Target, a DUF3168 domain-containing protein from Clostridium: MQDNTEIFTILNAIASTEYQYPQSLVTASTNGQGVPADFFPVISYFDSNHNAMQYQDGKSIIEDIEYTVDVWERANPNTGELISIYSNVDKALRDNGYRRITFANLYETVTQINHYSMRYKKAFEET

Starting nanobody: QVQLVESGGGLVQAGGSLRLSCTASGRTDIIYITAWFRQAPGKEREFLATVRFGSDKKYYMDSVKGRFTISRDKGKNTVYLQMDSLKPEDTAVYYCTAVDFRALDKEYWGQGTQVTVSS

Structure prediction before any mutation:
Amino acid sequence: MQDNTEIFTILNAIASTEYQYPQSLVTASTNGQGVPADFFPVISYFDSNHNAMQYQDGKSIIEDIEYTVDVWERANPNTGELISIYSNVDKALRDNGYRRITFANLYETVTQINHYSMRYKKAFEET
Amino acid sequence: QVQLVESGGGLVQAGGSLRLSCTASGRTDIIYITAWFRQAPGKEREFLATVRFGSDKKYYMDSVKGRFTISRDKGKNTVYLQMDSLKPEDTAVYYCTAVDFRALDKEYWGQGTQVTVSS
């Protein structure tokens, strides 16, 4: 079973890799708990779907794994400066064979957060 | 399986200090303890502080900034919350969290430790 080491490694190589946080931290910040302005950007991801195919040789299975990748970005309310990484995330995944299937900016008006929700698929051979 | 255990809570007078510890046991080579939260009776769980993976950069909510300090030991399986200048409004159950580096949607929580600050 794919253990997501590859996607973690790809995302960790982006210049802002220290911005990987669990979903619960992002949910707390978007539910009205204030966070420091320099808390953003934030990346979160998970494998949201697995589709397996067995080749006729009986020994190889291809897993086409779908990933949900979320990026939250917020301009510093005091300076207006925005650190934006969602395009770098998308390019890094596409350059490594992840096919993007959706993209949405789910802007949160109350918190003024850009929430980029993206989905990708990539096929892996299990041995 | 991974377990997180918070300790160091207790009763303290206002203005006092406590040091909370969060220790991971089990498969710790893939687990990163990331944050402290608290929950007071009748309130939603409140994020307090985080330490970022890799750089050890730390972030604090305004309500605790300057009073609380998050830190990690060299083995990275224990995270501390040093709480100074405690106030009665800091009374809550304090929780730590950790994540699996390979799946950020897989999050672990401890059972919590009670902190009570008397006036």

The site centred on a target loop carrying Tyr21, Pro22 and Leu25. To one side, the nanobody's CDR2 reached target Asp38 and Phe39. To the other, CDR3 met target Phe8 on a helix and Tyr45 and Phe46 on a strand. Every structure and binding outcome here was computed rather than measured. Numbering is sequential along each chain, not an antibody scheme, and "the reference" means the best design so far.

## Trial 1

K57N/R102G/E107Y changed Lys57, which grazed target Asp38; Arg102, salt-bridged to target Asp3; and Glu107, which touched target Pro22 and hydrogen-bonded to Ser24. Predicted binding was weaker, and the variant could not be placed reliably. Lost polar contacts may have contributed.

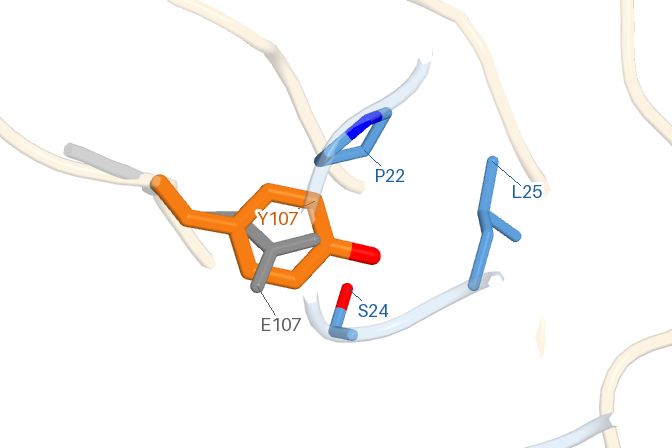
E107Y near target Pro22, Ser24 and Leu25, with the old side chain gray, the new one orange and target residues blue. In every panel, a dashed line is a polar contact in that particular model; some don't hold up in repeat predictions, and the text doesn't count them.

## Trial 2

In A35T/R52T, Ala35 had only brushed target Leu25. Arg52 had lain against target Glu18, Tyr19 and Tyr21, hydrogen-bonding to Tyr21 and the backbone of Asp38 and Phe39. The pair was predicted to be harmful, leaving no dependable complex. Threonine was probably too short to span both target loops.

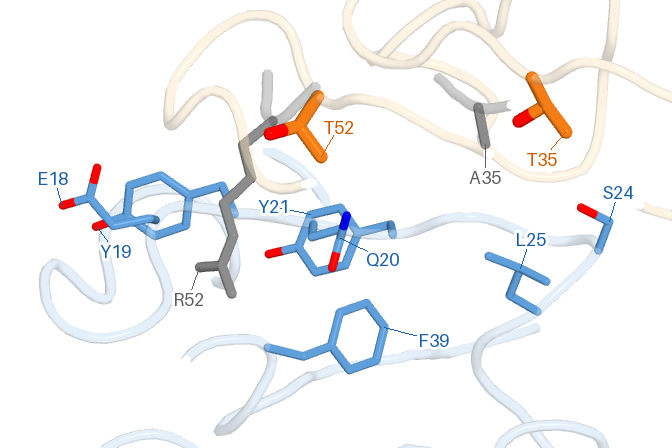
R52T and A35T with target Glu18, Tyr21, Leu25 and Phe39.

## Trial 3

T50N/R52P/D105G replaced Arg52 along with Thr50, which touched target Tyr21 and Phe39, and Asp105, which touched target Phe46. Predicted binding weakened and the docking became uncertain. Proline has no hydrogen-bond donor and may also have distorted CDR2.

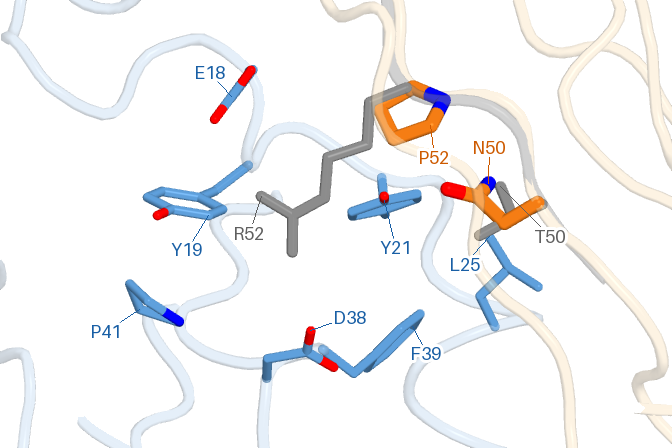
R52P and T50N with target Tyr21, Asp38 and Phe39.

## Trial 4

V99I/R102P/L104I altered CDR3, where Val99 rested on target Pro22, Arg102 paired with target Asp3, and Leu104 lay on target Tyr45. The set was predicted to be harmless but brought no gain, so it was not kept.

Ile99 still touched target Pro22, and Ile104 reached target Gln20, Tyr21 and Tyr45. Pro102 sat against target Asn4, Thr5 and Phe8 and retained a backbone hydrogen bond to Tyr45, although binder Phe101 lost its own. The new packing may have offset the missing salt bridge.

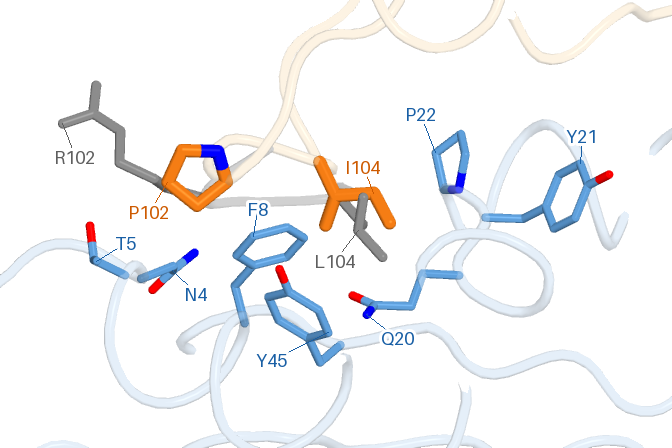
R102P and L104I with target Thr5, Phe8, Tyr21 and Tyr45.

## Trial 5

R52M/F101V/R102Q replaced both interface arginines and Phe101, which met target Phe8 and made a backbone hydrogen bond to Tyr45. The result was weaker predicted binding, with no trustworthy geometry. Methionine cannot reproduce arginine's hydrogen bonds, and valine probably covered less of the target helix than a ring did.

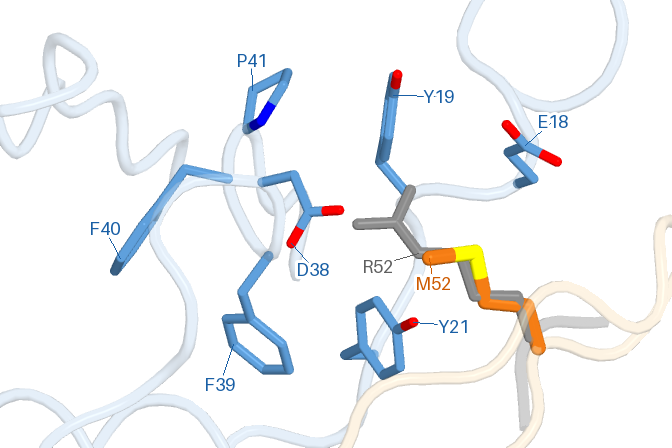
R52M among target Glu18, Tyr21, Asp38 and Phe39.

## Trial 6

S55R/F101Y/D105S changed Ser55, at the fringe of target Glu18; Phe101, on target Phe8; and Asp105, on target Phe46 and near the like-charged Asp47. Predicted binding was about the same, and the reference stayed.

Arg55 hydrogen-bonded to the backbone of target Thr17, Tyr101 remained on target Phe8, and Ser105 hardly reached target Phe46. Losses elsewhere, including binder Arg52's hydrogen bond to target Tyr21, may have cancelled the new bond and any relief of charge repulsion.

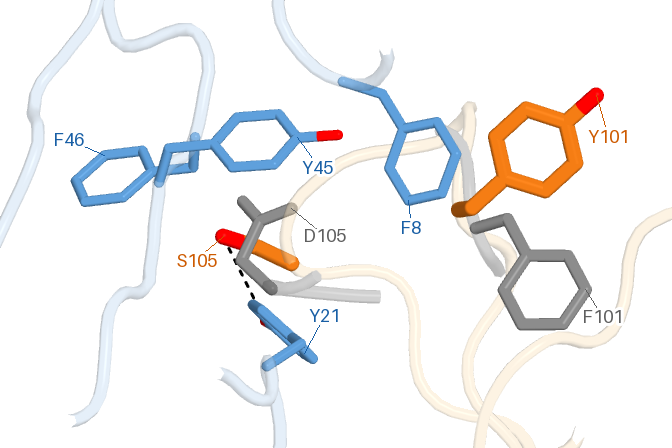
F101Y and D105S with target Phe8, Tyr45 and Phe46.

## Trial 7

T34V/S55L/R102S exchanged the salt-bridging Arg102 together with Thr34 and Ser55, which skimmed target Pro22 and Glu18 respectively. These mutations were predicted to be harmful, and no clear binding mode emerged. Serine presumably gave up arginine's contacts without supplying the packing that proline had.

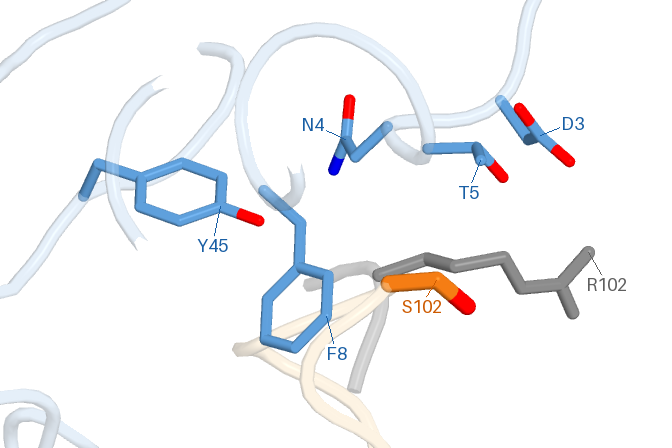
R102S near target Asp3, Asn4 and Tyr45.

## Trial 8

T34V/R52W/S55D combined the same lightly engaged positions, 34 and 55, with the loop-bridging Arg52. Predicted binding came out weaker, with the orientation unresolved. Tryptophan may have fitted poorly, and Asp55 may have been repelled by target Glu18.

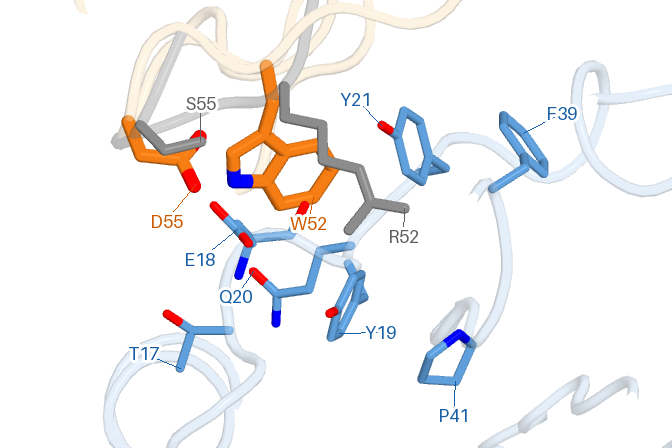
R52W and S55D with target Thr17, Glu18, Tyr21 and Phe39.

## Trial 9

T34I/R52G changed Thr34, at the edge of target Pro22, and Arg52, bonded to target Tyr21. It was predicted to be harmful and gave no settled complex. Glycine leaves no side chain for packing or hydrogen bonding, a plausible cause.

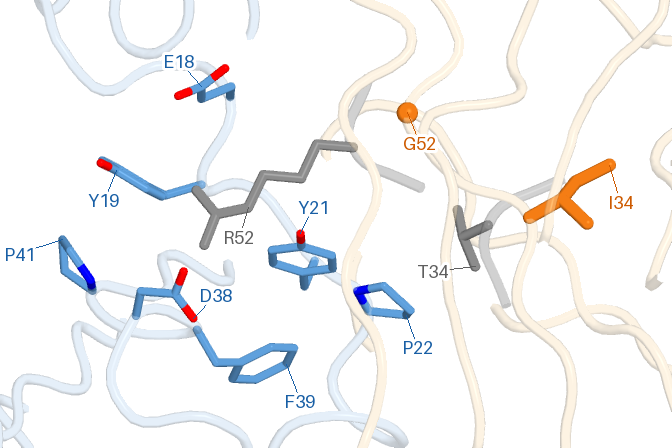
R52G and T34I with target Tyr21, Pro22 and Phe39.

## Trial 10

T34Y/S55Y/R102Y put tyrosines where the binder had grazed target Pro22 and Glu18 and paired with Asp3. Binding was predicted to be weaker. The rings may have crowded the interface, but the model was too uncertain to show this.

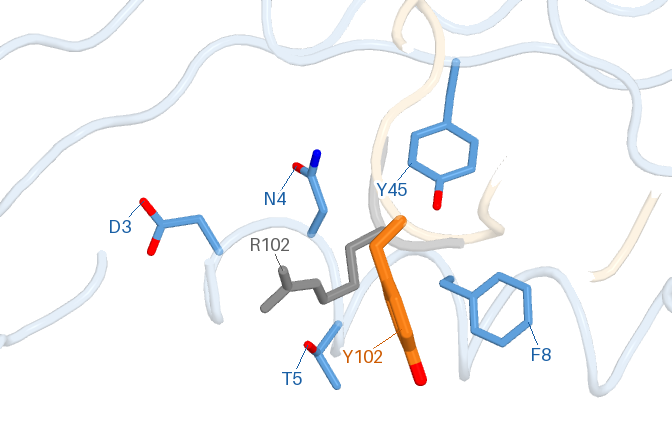
R102Y near target Asp3, Thr5, Phe8 and Tyr45.

## Trial 11

R52L/L104Y replaced Arg52, between target Tyr21 and Phe39, and Leu104, on target Tyr45. The combination was predicted to be harmful, with no credible placement. Leucine offers no side-chain hydrogen bonds, and tyrosine may have been too large beside the target strand.

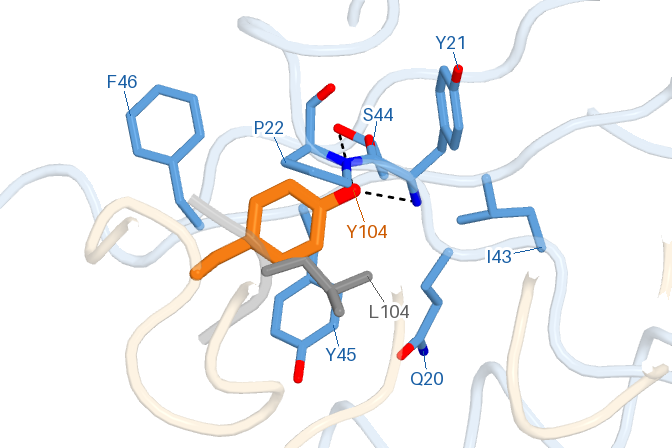
L104Y beside target Tyr21, Tyr45 and Phe46.

## Trial 12

Y59Q/L104P changed Tyr59, which touched target Asp38 and Phe39 and hydrogen-bonded to the Asp38 backbone, and Leu104, on target Tyr45. Predicted binding was stronger, and this became the reference.

The nanobody shifted. Gln59 hydrogen-bonded to target Tyr21 while staying against Phe39, and Pro104 contacted both target Tyr45 and Phe46. Binder Phe37 and Phe101 picked up target Ala28 and Thr5 respectively. Proline stacks well on aromatic rings and may have stiffened CDR3, though either mutation could have driven the gain.

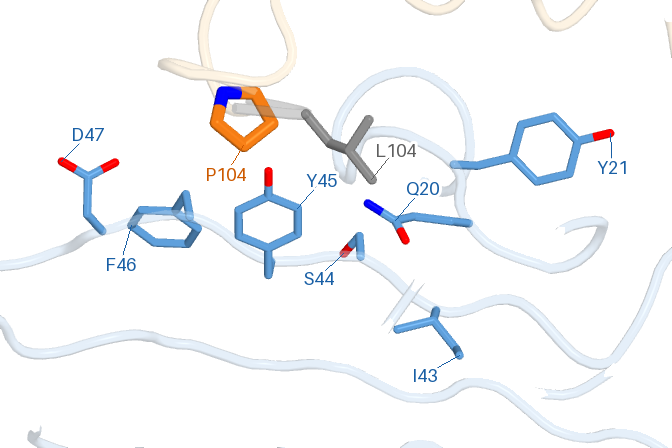
L104P beside target Tyr45, Phe46 and Asp47.

## Trial 13

Y32D/R52S/P104N replaced Tyr32, on target Phe8; Arg52, now against target Glu18 and bonded to its backbone; and Pro104, on target Tyr45 and Phe46. Predicted binding was far weaker, and new contacts could not be assigned. Small polar side chains were probably poor partners for these aromatic surfaces.

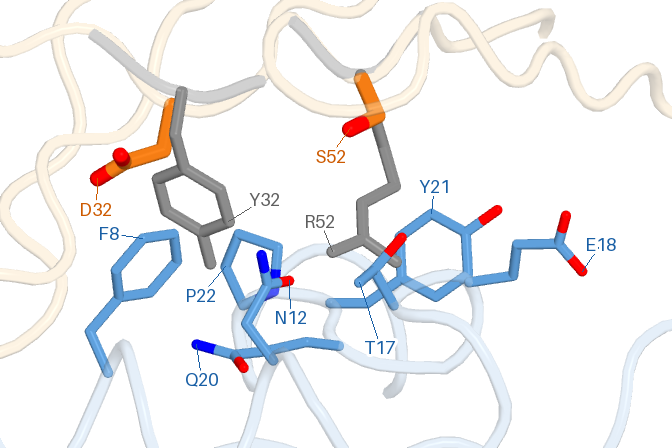
R52S and Y32D with target Phe8, Thr17 and Glu18.

## Trial 14

R52Q/R102Y/P104Y altered the residues touching target Glu18, Asp3, and Tyr45 with Phe46, in that order. The set was predicted to be very harmful and left the docking undefined. Tyrosine at 102 and at 104 had each appeared in a weaker variant, suggesting that bulky rings suited neither position.

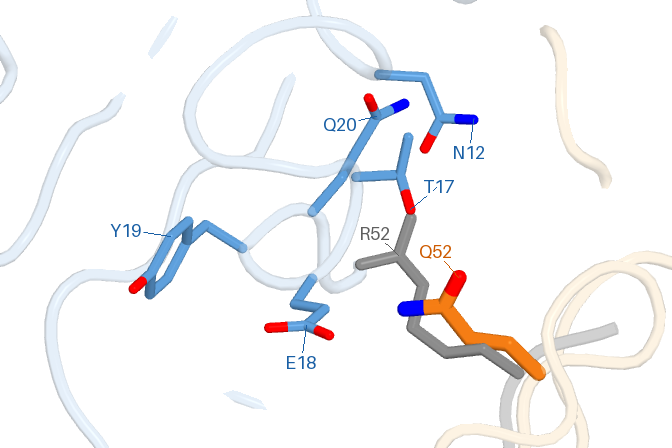
R52Q near target Thr17, Glu18 and Gln20.

## Trial 15

In I33S/Q59L/V99P, Ile33 had covered target Tyr21 and Pro22, Gln59 had hydrogen-bonded to target Tyr21, and Val99 had touched target Pro22. Much weaker predicted binding followed, without a reliable structure. All three mutations faced the central loop and probably eroded its packing and polar contacts together.

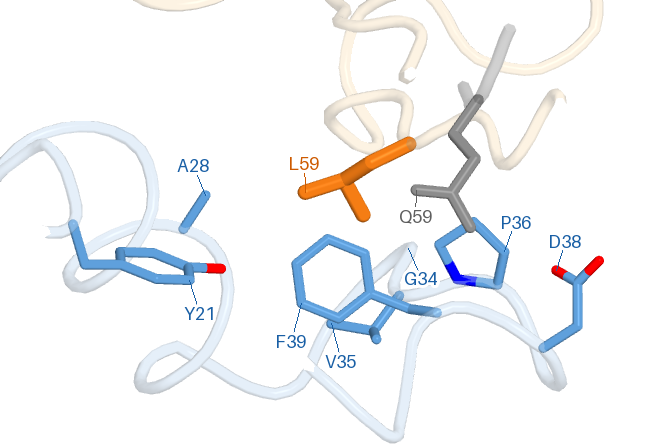
Q59L with target Tyr21, Asp38 and Phe39.

## Trial 16

S55K/P104R/D105S changed Ser55, just within reach of target Thr17, and Pro104 and Asp105, both against target Phe46. It was predicted to be strongly harmful, with no convincing arrangement of the chains. Since D105S had been tolerated in trial 6, replacing compact proline with long, charged arginine was the likelier cause.

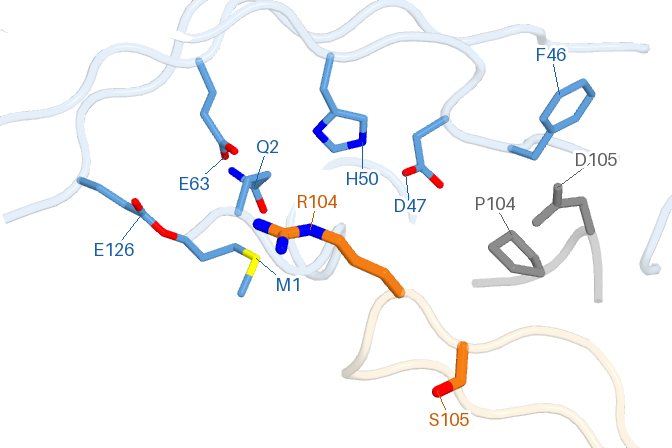
P104R and D105S near target Phe46 and Asp47.

## Trial 17

R52N/S55R/F101Y replaced Arg52, bonded to the backbone of target Glu18; Ser55, grazing target Thr17; and Phe101, on target Thr5 and Phe8. Together they were predicted to be helpful, and all were carried forward.

Asn52 hydrogen-bonded to the backbone of target Thr17 and Gln20, Arg55 lay against target Glu18, and Tyr101 kept the old ring's contacts. Binder Tyr32 and Met61 gained target Thr17 and Ser29 respectively. Asparagine's short amide may have suited the shifted interface, with Arg55 keeping a positive charge near target Glu18. S55R/F101Y had appeared in trial 6 in a different background, so asparagine's contribution was not isolated.

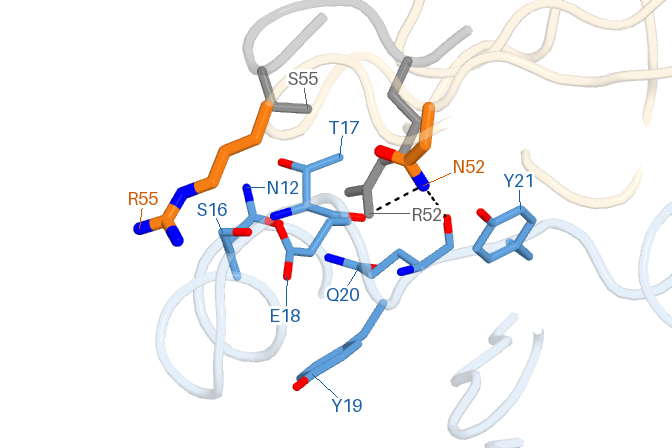
R52N and S55R with target Thr17, Glu18 and Gln20.

## Trial 18

I30S/I33L/G54L changed Ile30, which had no consistent target contact; Ile33, on target Tyr21, Pro22 and Leu25; and Gly54, which skimmed target Thr17 and Glu18. Predicted binding grew stronger, and the variant became the reference.

The nanobody moved again. Leu33 settled on target Tyr19 and Tyr21, Leu54 reached target Phe8, and Ser30 remained unengaged. Binder Arg55 bonded to the backbone of target Asn12 and binder Met61 met target Gly34 and Val35, while binder Asn52 lost its bond to target Thr17. Added hydrophobic cover on the target helix was a plausible benefit, though the mutations were not tested separately.

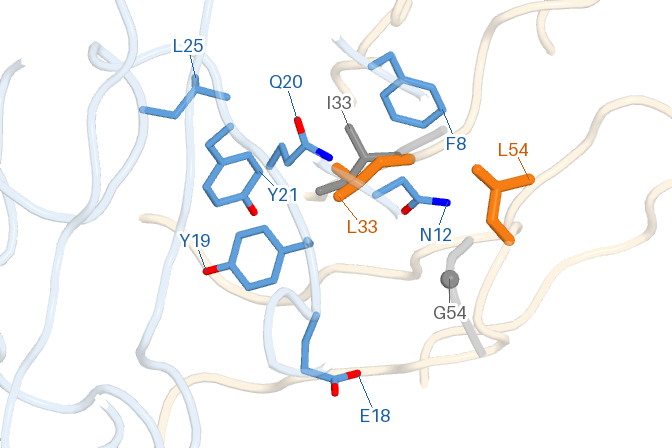
I33L and G54L with target Phe8, Tyr19 and Tyr21.

## The final design

The best design came from trial 18: QVQLVESGGGLVQAGGSLRLSCTASGRTDSIYLTAWFRQAPGKEREFLATVNFLRDKKQYMDSVKGRFTISRDKGKNTVYLQMDSLKPEDTAVYYCTAVDYRAPDKEYWGQGTQVTVSS

It carried I30S/I33L/R52N/G54L/S55R/Y59Q/F101Y/L104P. Its predicted binding was far stronger than the starting nanobody's, with moderate confidence in the modelled interface.

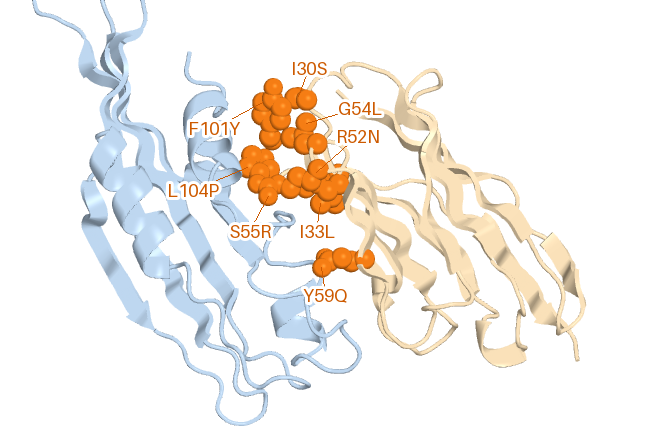
The whole final complex, with the target pale blue, the binder pale orange and side chains that differ from the start as orange spheres.

## What the target wanted

The predictions favored hydrophobic cover for the target's aromatic residues. Binder Tyr32, Leu54 and Tyr101 gathered around target Phe8, Leu33 covered target Tyr19 and Tyr21, and the compact Pro104 lay on target Tyr45 and Phe46. Binder Val99 met target Pro22, while framework Phe37 and Phe47 covered target Leu25 and Phe39.

Around that packing, they favored polar partners. Binder Arg55 bonded to target Asn12, Gln59 to the backbone of target Asp38, and Glu107 to target Ser24. Arg102 formed a salt bridge with target Asp3, although proline was tolerated there in one combination. Binder position 52 fared best as arginine or, alongside Arg55 after the first shift, asparagine, which was no longer a main contact by the end.

The predictions disfavored the other replacements tried at 52 and 102, large or polar side chains at 104, and sets that stripped packing from target Phe8, Tyr21 or Pro22. Because every trial combined mutations, these preferences are best treated as inferences about each position in its surroundings.